Q: The target is a phosphotyrosine protein phosphatase I domain-containing protein: MKRSFKGSDSLVPNNILINDIYKNAINTHNGANMTAKAKVLFICQHNSGRSQIAEAYLRKLYGDHFEIESAGFEPAEEINPLVVKVMKEDDIDLTDKNPRSVFELFKSGKLYDHVITVCHDSESRCPIFPGITKRWHWPFPDPSVAEGNESEKLEAVRKIRDMIKTWLVDPPEGTINFQSLMKS

The starting minibinder is: SAALLEEFINILLEYVREENPDATEQLDEMRDLRRQLRRGGSVEELFDALYDVYMRYRRWKRARQ

Predicted starting complex, target first:
């Protein structure tokens, strides 16, 4: 199957043809039983907290309308245990989830319609994902640097979880709004 | 595809340069991978090399903290 991309050709000046895009769209329609969902990727550095929270809540809210994944550029070995605990409070079980590499998604040929980086502004910016995609930035604190006793750490992580939940249903003006995308 | 890998290299080049412009060895290596790709190099081999360069950049960055 030939693949082509639409958009500014300054980065890819040759070899992508609009005819190939049109031809692929026709062939996909002949599949008959496919429903195209917009593809969403959340990226943070380690894929152990913020991007996992965002993926899970978007799936819970609107999973019938979106294909949702998350990844990191330097994935951790495991999901942050405090994140697992706070997500269980909302009946979301992350115990079988593992951090994933952006490089693995790219190697497997994954493409996305929306890419959201969830790194805090005080950190290094996360790289984005290649392809013809809309790109958004949602700055959230890093749950892995929470300090204090266990109860204080858990409360800090719970606050971060709740910030992410809020942005998913009522984001600031000027960023992606999943409720609006679902209704259109 | 070679076009997507070139875009990925460009994204990582910009990211590393903005984060740590002193990472000159890793930046030069990424530019060399991009040159090899533009000259028809193997996408799979160059992707694996890109991964190795980026991971060496991450280790280099941690050592400076």
């Amino acid at each position: 199957m030939k693949r082509s991309f639409k958009g500014s050709d300054s980065l890819v000046p040759n070899n992508i043809l609009i005819n190939d895009i049109y031809k692929n769209a026709i062939n996909t329609h002949n599949g008959a039983n496919m429903t195209a969902k917009a593809k969403v990727l959340f990226i943070c550095q380690h894929n152990s907290g913020r991007s996992q929270i965002a993926e899970a809540y978007l799936r819970k809210l609107y999973g019938d309308h979106f294909e949702i994944e998350s990844a990191g550029f330097e994935p951790a070995e495991e999901i942050n245990p405090l994140v697992v605990k706070v997500m269980k409070e909302d009946d979301i079980d992350l115990t079988d989830k593992n951090p994933r590499s952006v490089f693995e998604l790219f190697k497997s040929g994954k493409l996305y319609d929306h890419v959201i980086t969830v790194c805090h502004d005080s950190e290094s910016r996360c790289p984005i994902f290649p392809g013809i995609t809309k790109r958004w930035h949602w700055p959230f604190p890093d749950p892995s640097v929470a300090e204090g006793n266990e109860s204080e750490k858990l409360e800090a992580v719970r606050k971060i979880r709740d910030m992410i939940k809020t942005w998913l249903v009522d984001p600031p003006e000027g960023t992606i709004n999943f409720q609006s995308l679902m209704k259109s | 595809s070679a076009a997507l890998l070139e875009e990925f290299i460009n994204i990582l080049l910009e990211y590393v340069r903005e984060e740590n412009p002193d990472a000159t060895e890793q930046l030069d290596e990424m530019r060399d991978l991009r040159r090899q790709l533009r000259r028809g190099g193997s996408v799979e081999e160059l992707f694996d090399a890109l991964y190795d360069v980026y991971m060496r950049y991450r280790r280099w960055k941690r050592a400076r903290q």

A: All structures and binding effects here are inferred by computation, not measured.

Q: What is the predicted verdict on the binder mutation p.Asn10Pro: tighter, looser or the same binding?

A: Far looser. Binder Asn10 has no steady target contact, yet the mutant has no reliable bound structure. Proline lacks the backbone hydrogen a helix needs, so it probably distorts helix 1, which supplies much of the interface.

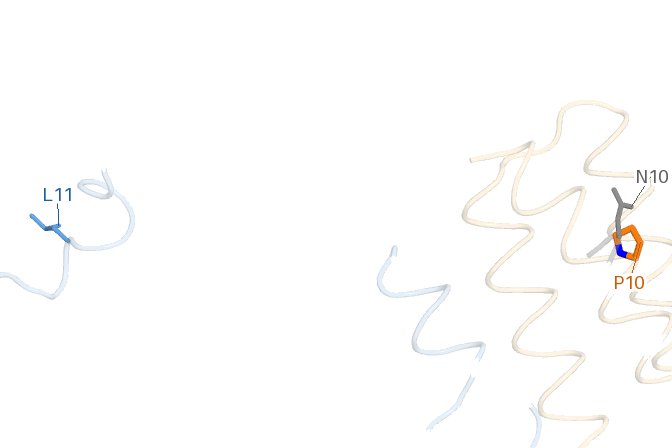
The p.Asn10Pro site with target Leu11, showing the old side chain in gray, the new in orange and the target in blue. Throughout, dashed lines are the polar contacts of just the one model drawn; the description keeps to bonds found in a majority of the models.

Q: Is p.Phe47Trp/p.Met55Glu expected to hold the target more firmly than the starting design?

A: No, far less firmly, with no clear binding mode. In helix 3, binder Phe47 lies against target Phe103, Phe106 and Lys107, while Met55 grazes target Phe73 and Phe103. Tryptophan may be too bulky, or glutamate too polar beside these rings.

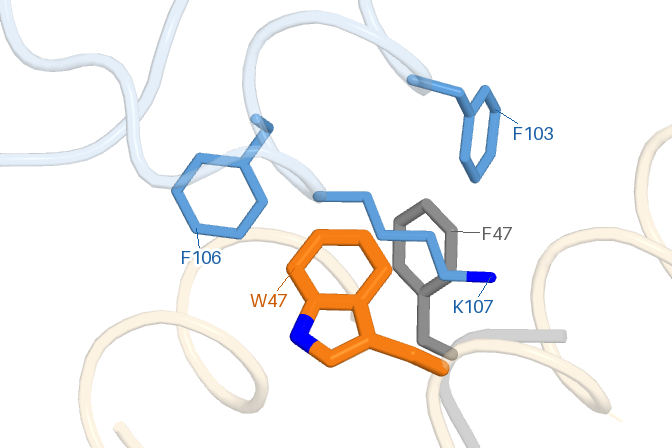
The p.Phe47Trp site with target Phe103, Phe106 and Lys107.

Q: Is p.Leu4Phe/p.Phe8Leu a stronger binder in the predictions?

A: No, much weaker, and its placement is uncertain. Binder Leu4 touches target Phe106, and Phe8 nestles among target Phe73, Val102, Phe103, Phe106 and Pro130. The swap preserves composition, suggesting that where the ring sits matters more than overall hydrophobicity.

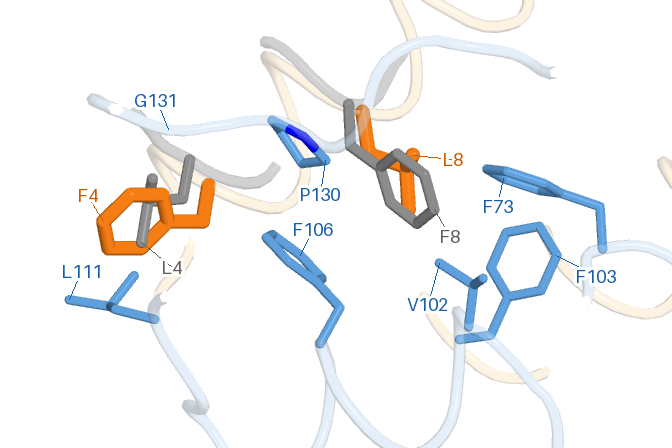
The p.Leu4Phe/p.Phe8Leu sites with target Phe73, Phe103, Phe106 and Pro130.

Q: After p.Met55Tyr, does predicted binding go down?

A: Yes, it goes down. Binder Tyr55 loses methionine's faint touch on target Phe73 and Phe103. Binder Leu50 and Tyr54 gain contacts, but Arg58 loses its salt bridge to target Glu74, and binder Glu19 nears that same negative charge. These shifts may explain the cost.

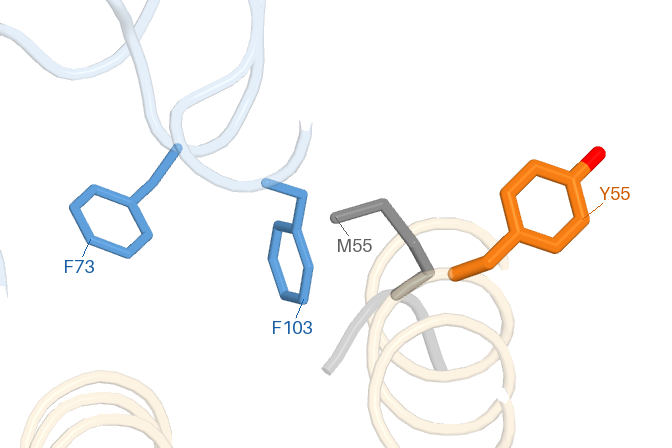
The p.Met55Tyr site with target Phe73 and Phe103.

Q: What is the computed verdict on p.Tyr54Phe: tighter, looser or unchanged?

A: Far tighter, and this becomes the working design. In helix 3, binder Tyr54 contacts target Phe73 and Phe103; without its hydroxyl, the ring meets target Glu74 and Phe103. Binder Tyr15 gains a hydrogen bond to target Glu74, and Glu19 one to target Gln45, although Glu19 also nears Glu74's like charge and some packing on the target's Arg125 to Pro127 loop is lost. Phenylalanine may avoid the cost of burying a hydroxyl.

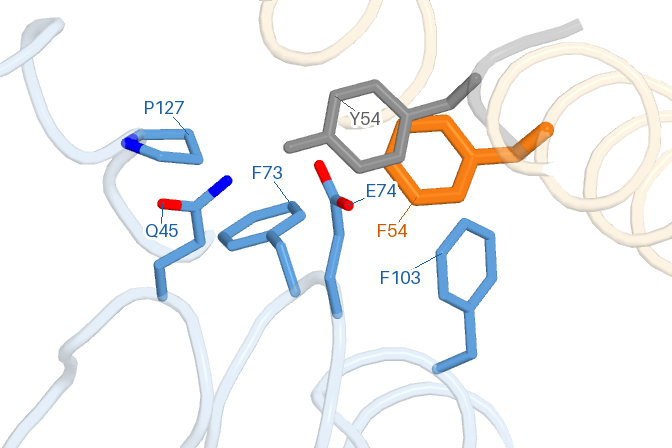
The p.Tyr54Phe site with target Gln45, Phe73, Glu74 and Phe103.

Q: Does p.Glu18Asp/p.Tyr51Glu leave the modelled target more firmly bound?

A: No, less firmly. Binder Asp18 loses glutamate's glancing contact with target Arg125, while Glu51 still rests on target Phe103, as tyrosine does. Despite new loop contacts, binder Leu5, Phe8 and Leu12 lose touch with target Phe106, Val102 and Phe73, respectively, which may account for the decline.

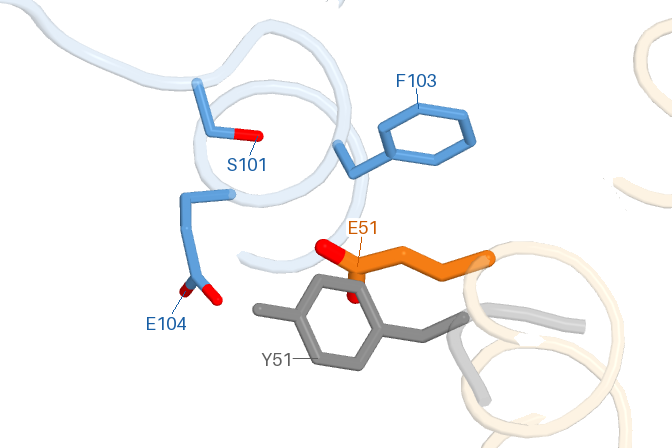
The p.Tyr51Glu site with target Ser101, Phe103 and Glu104.

Q: Is p.Phe8Leu/p.Tyr15Met predicted to bind more strongly than the working design?

A: No, far more weakly, with no dependable complex. The mutant gives up both binder Phe8's ring in the aromatic patch and Tyr15's hydrogen bonds to target Gln45 and Glu74. Either loss could be responsible.

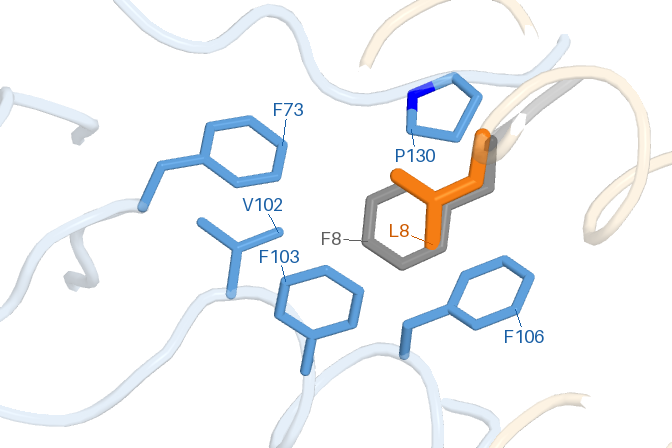
The p.Phe8Leu site with target Phe73, Val102, Phe103, Phe106 and Pro130.

Q: Does computed binding fall with p.Leu4Asp/p.Arg58Lys?

A: Yes, sharply. Binder Leu4 contacts target Phe106 and Pro130, whereas aspartate keeps only Phe106, placing a charge against a nonpolar ring. Binder Lys58 still touches target Glu74 but lacks arginine's salt bridge. Both changes plausibly hurt.

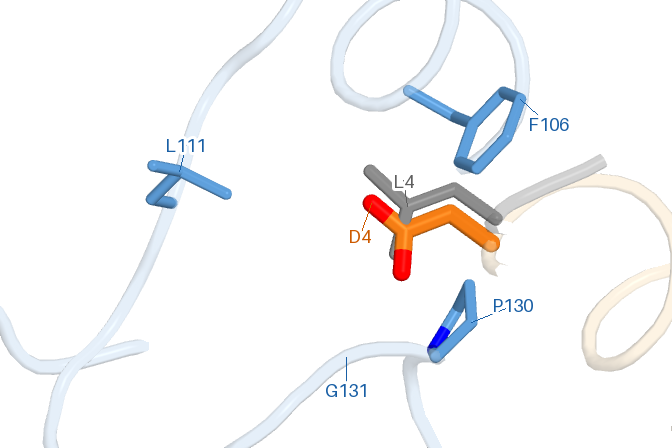
The p.Leu4Asp site with target Phe106, Leu111 and Pro130.

Q: Is p.Ala3Tyr/p.Phe54Leu modelled as tighter, looser or the same?

A: Far looser, with no trustworthy placement. Binder Ala3 has no steady target contact, while Phe54 sits against target Glu74 and Phe103. Leucine may fill that space poorly, though an effect of Tyr3 cannot be excluded.

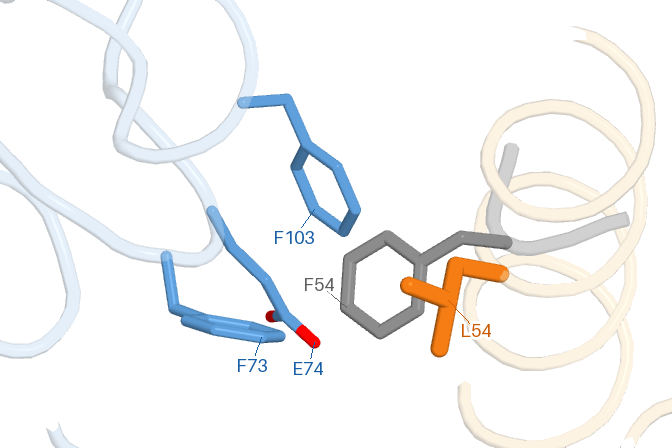
The p.Phe54Leu site with target Phe73, Glu74 and Phe103.

Q: Is a firmer hold expected from p.Glu14Gln/p.Glu19Arg?

A: Yes, firmer, and both mutations join the working design. Binder Glu19 hydrogen-bonds to target Gln45 but sits near negatively charged target Glu74. Arg19 instead contacts target Ser124 and hydrogen-bonds to the backbone of target Arg125, which binder position 14 now brushes. Binder Ile11 and Tyr15 also gain packing. Relief of charge repulsion may help, but neither mutation is tested alone.

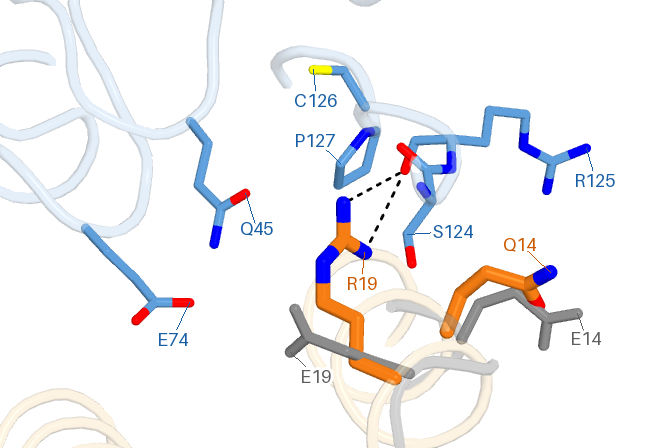
The p.Glu14Gln/p.Glu19Arg sites with target Gln45, Glu74, Ser124 and Arg125.

Q: Is p.Glu7Arg/p.Phe47Ser a stronger predicted binder?

A: No, much weaker, with no reliable arrangement. Binder Glu7 touches target Pro130, hydrogen-bonds to the target's Gly131 backbone and forms a salt bridge with target Arg135, which arginine would probably repel. Serine also removes binder Phe47's broad hydrophobic surface.

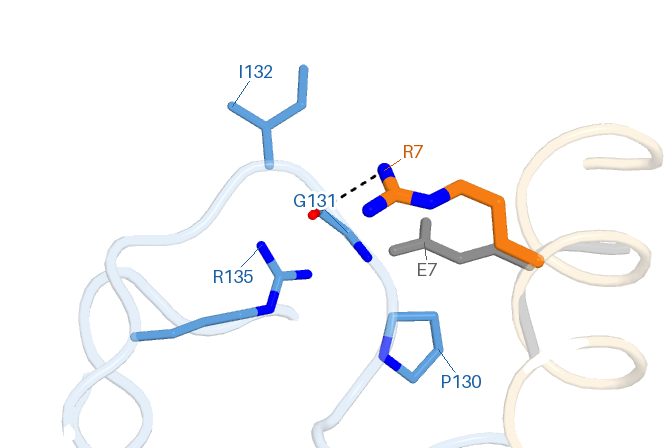
The p.Glu7Arg site with target Pro130, Gly131 and Arg135.

Q: After p.Gln14His/p.Phe47Asp, does modelled binding drop?

A: Yes, steeply, and the bound structure is uncertain. Binder Gln14 only skims target Arg125, whereas Phe47 covers target Phe103, Phe106 and Lys107. Replacing that ring with a small acid seems the likelier cause, though it is not isolated.

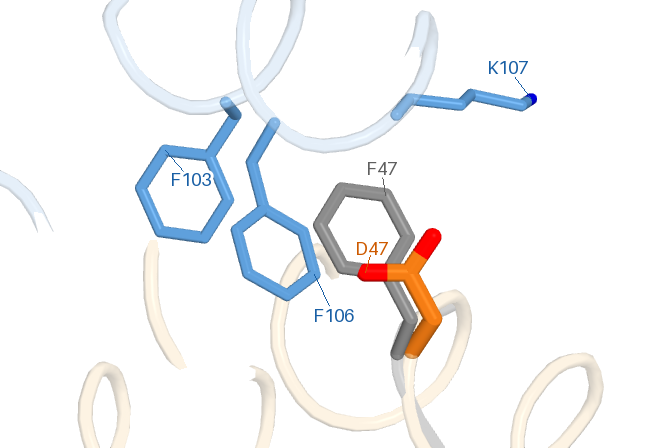
The p.Phe47Asp site, overlaid on the earlier design's pose, with target Phe103, Phe106 and Lys107.

Q: What is the prediction for p.Leu4Asp/p.Arg58Phe: tighter, looser or level?

A: Far looser, with no convincing complex. Aspartate again replaces binder Leu4's nonpolar surface beside target Phe106 and Pro130, and phenylalanine cannot reproduce binder Arg58's salt bridge to target Glu74. Their contributions cannot be separated.

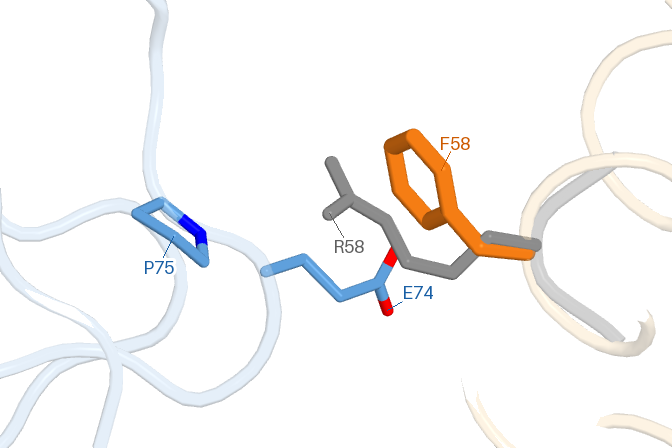
The p.Arg58Phe site, overlaid on the earlier design's pose, with target Glu74 and Pro75.

Q: Does p.Leu12Val/p.Glu18Asp hold the target more firmly in the model?

A: Yes, more firmly, and both mutations are carried forward. Binder Leu12 touches target Phe73 and Phe103, while valine keeps only Phe103. Binder Asp18 retains the salt bridge that Glu18 now makes with target Arg125 and adds packing against it. Shorter side chains may let helix 1 settle better, but the contacts explain the gain only partly.

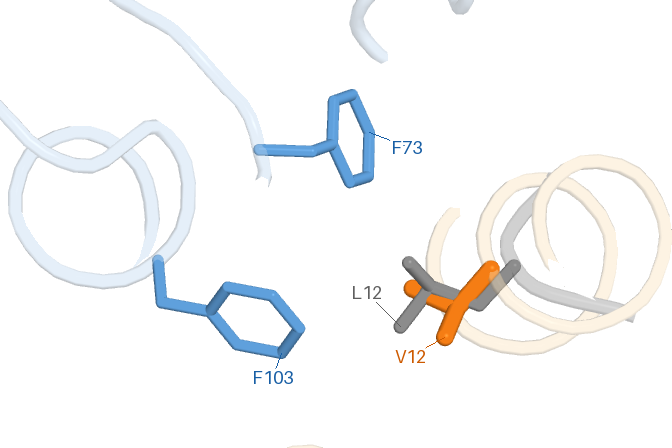
The p.Leu12Val site with target Phe73 and Phe103.

Q: Is p.Tyr51Glu alone expected to be stronger than the working design?

A: No, about equivalent, so binder Tyr51 stays. Either side chain lies against target Phe103, suggesting that this contact needs no ring in the present background.

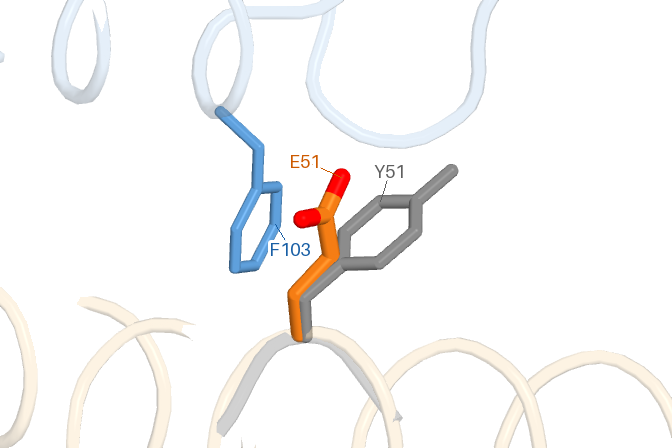
The p.Tyr51Glu site with target Phe103.

Q: Does predicted binding go down with p.Gln14Arg/p.Tyr51Glu?

A: No, it stays roughly level, and neither mutation is kept. Binder Arg14 preserves glutamine's packing on target Arg125, despite bringing like charges together, and Glu51 again maintains contact with target Phe103. Both positions appear tolerant.

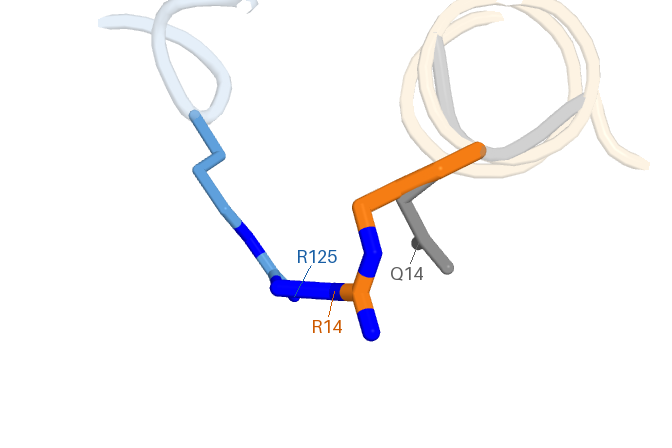
The p.Gln14Arg site with target Arg125, the old binder overlaid on the new pose.

Q: What is the computed verdict on p.Leu4Glu/p.Phe54Leu: tighter, looser or the same?

A: Far looser, with no clear binding mode. Binder Leu4 now nests against target Phe106, Leu111 and Pro130, and Phe54 against target Phe73, Glu74 and Phe103. Adding charge at the first site or removing the ring at the second could each spoil the packing.

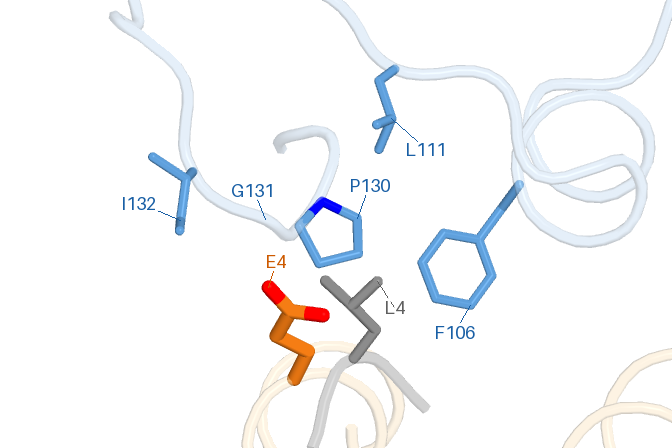
The p.Leu4Glu site with target Phe106, Leu111 and Pro130.

Q: Which design is best overall?

A: The one carrying p.Leu12Val/p.Glu14Gln/p.Glu18Asp/p.Glu19Arg/p.Tyr54Phe, which has a confidently modelled interface and far better predicted binding than the start. Its sequence is: SAALLEEFINIVLQYVRDRNPDATEQLDEMRDLRRQLRRGGSVEELFDALYDVFMRYRRWKRARQ

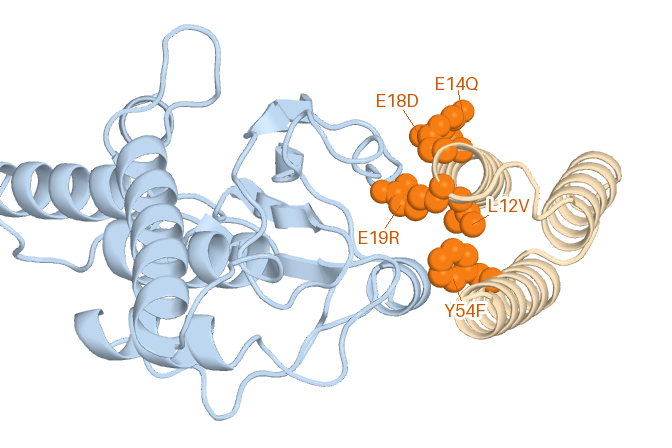
The whole final complex, with the target pale blue, the binder pale orange and side chains that differ from the start as orange spheres.

Q: What does this target want from a binder?

A: The predictions favor hydrophobic cover from helices 1 and 3 over target Phe73, Phe103, Phe106 and Pro130. That means binder phenylalanines at 8, 47 and 54, supported by aliphatic Leu4, Leu5, Ile11 and Val12. The preference for phenylalanine over tyrosine at 54 is isolated; the others rest on paired mutations or contacts alone.

Around that core, they favor complementary polar groups: binder Glu7 with target Arg135, Tyr15 with target Gln45 and Glu74, Asp18 with target Arg125, Arg19 with that residue's backbone, Asp48 with target Lys107, and Arg58 and Lys61 with target Glu74. Binder positions 14 and 51 allow some variation.

They disfavor proline at binder position 10 and tyrosine at 55. Judging from paired mutations, they also argue against acids at 4, leucine at 8 or 54, a positive charge at 7, and replacing Phe47 or Arg58.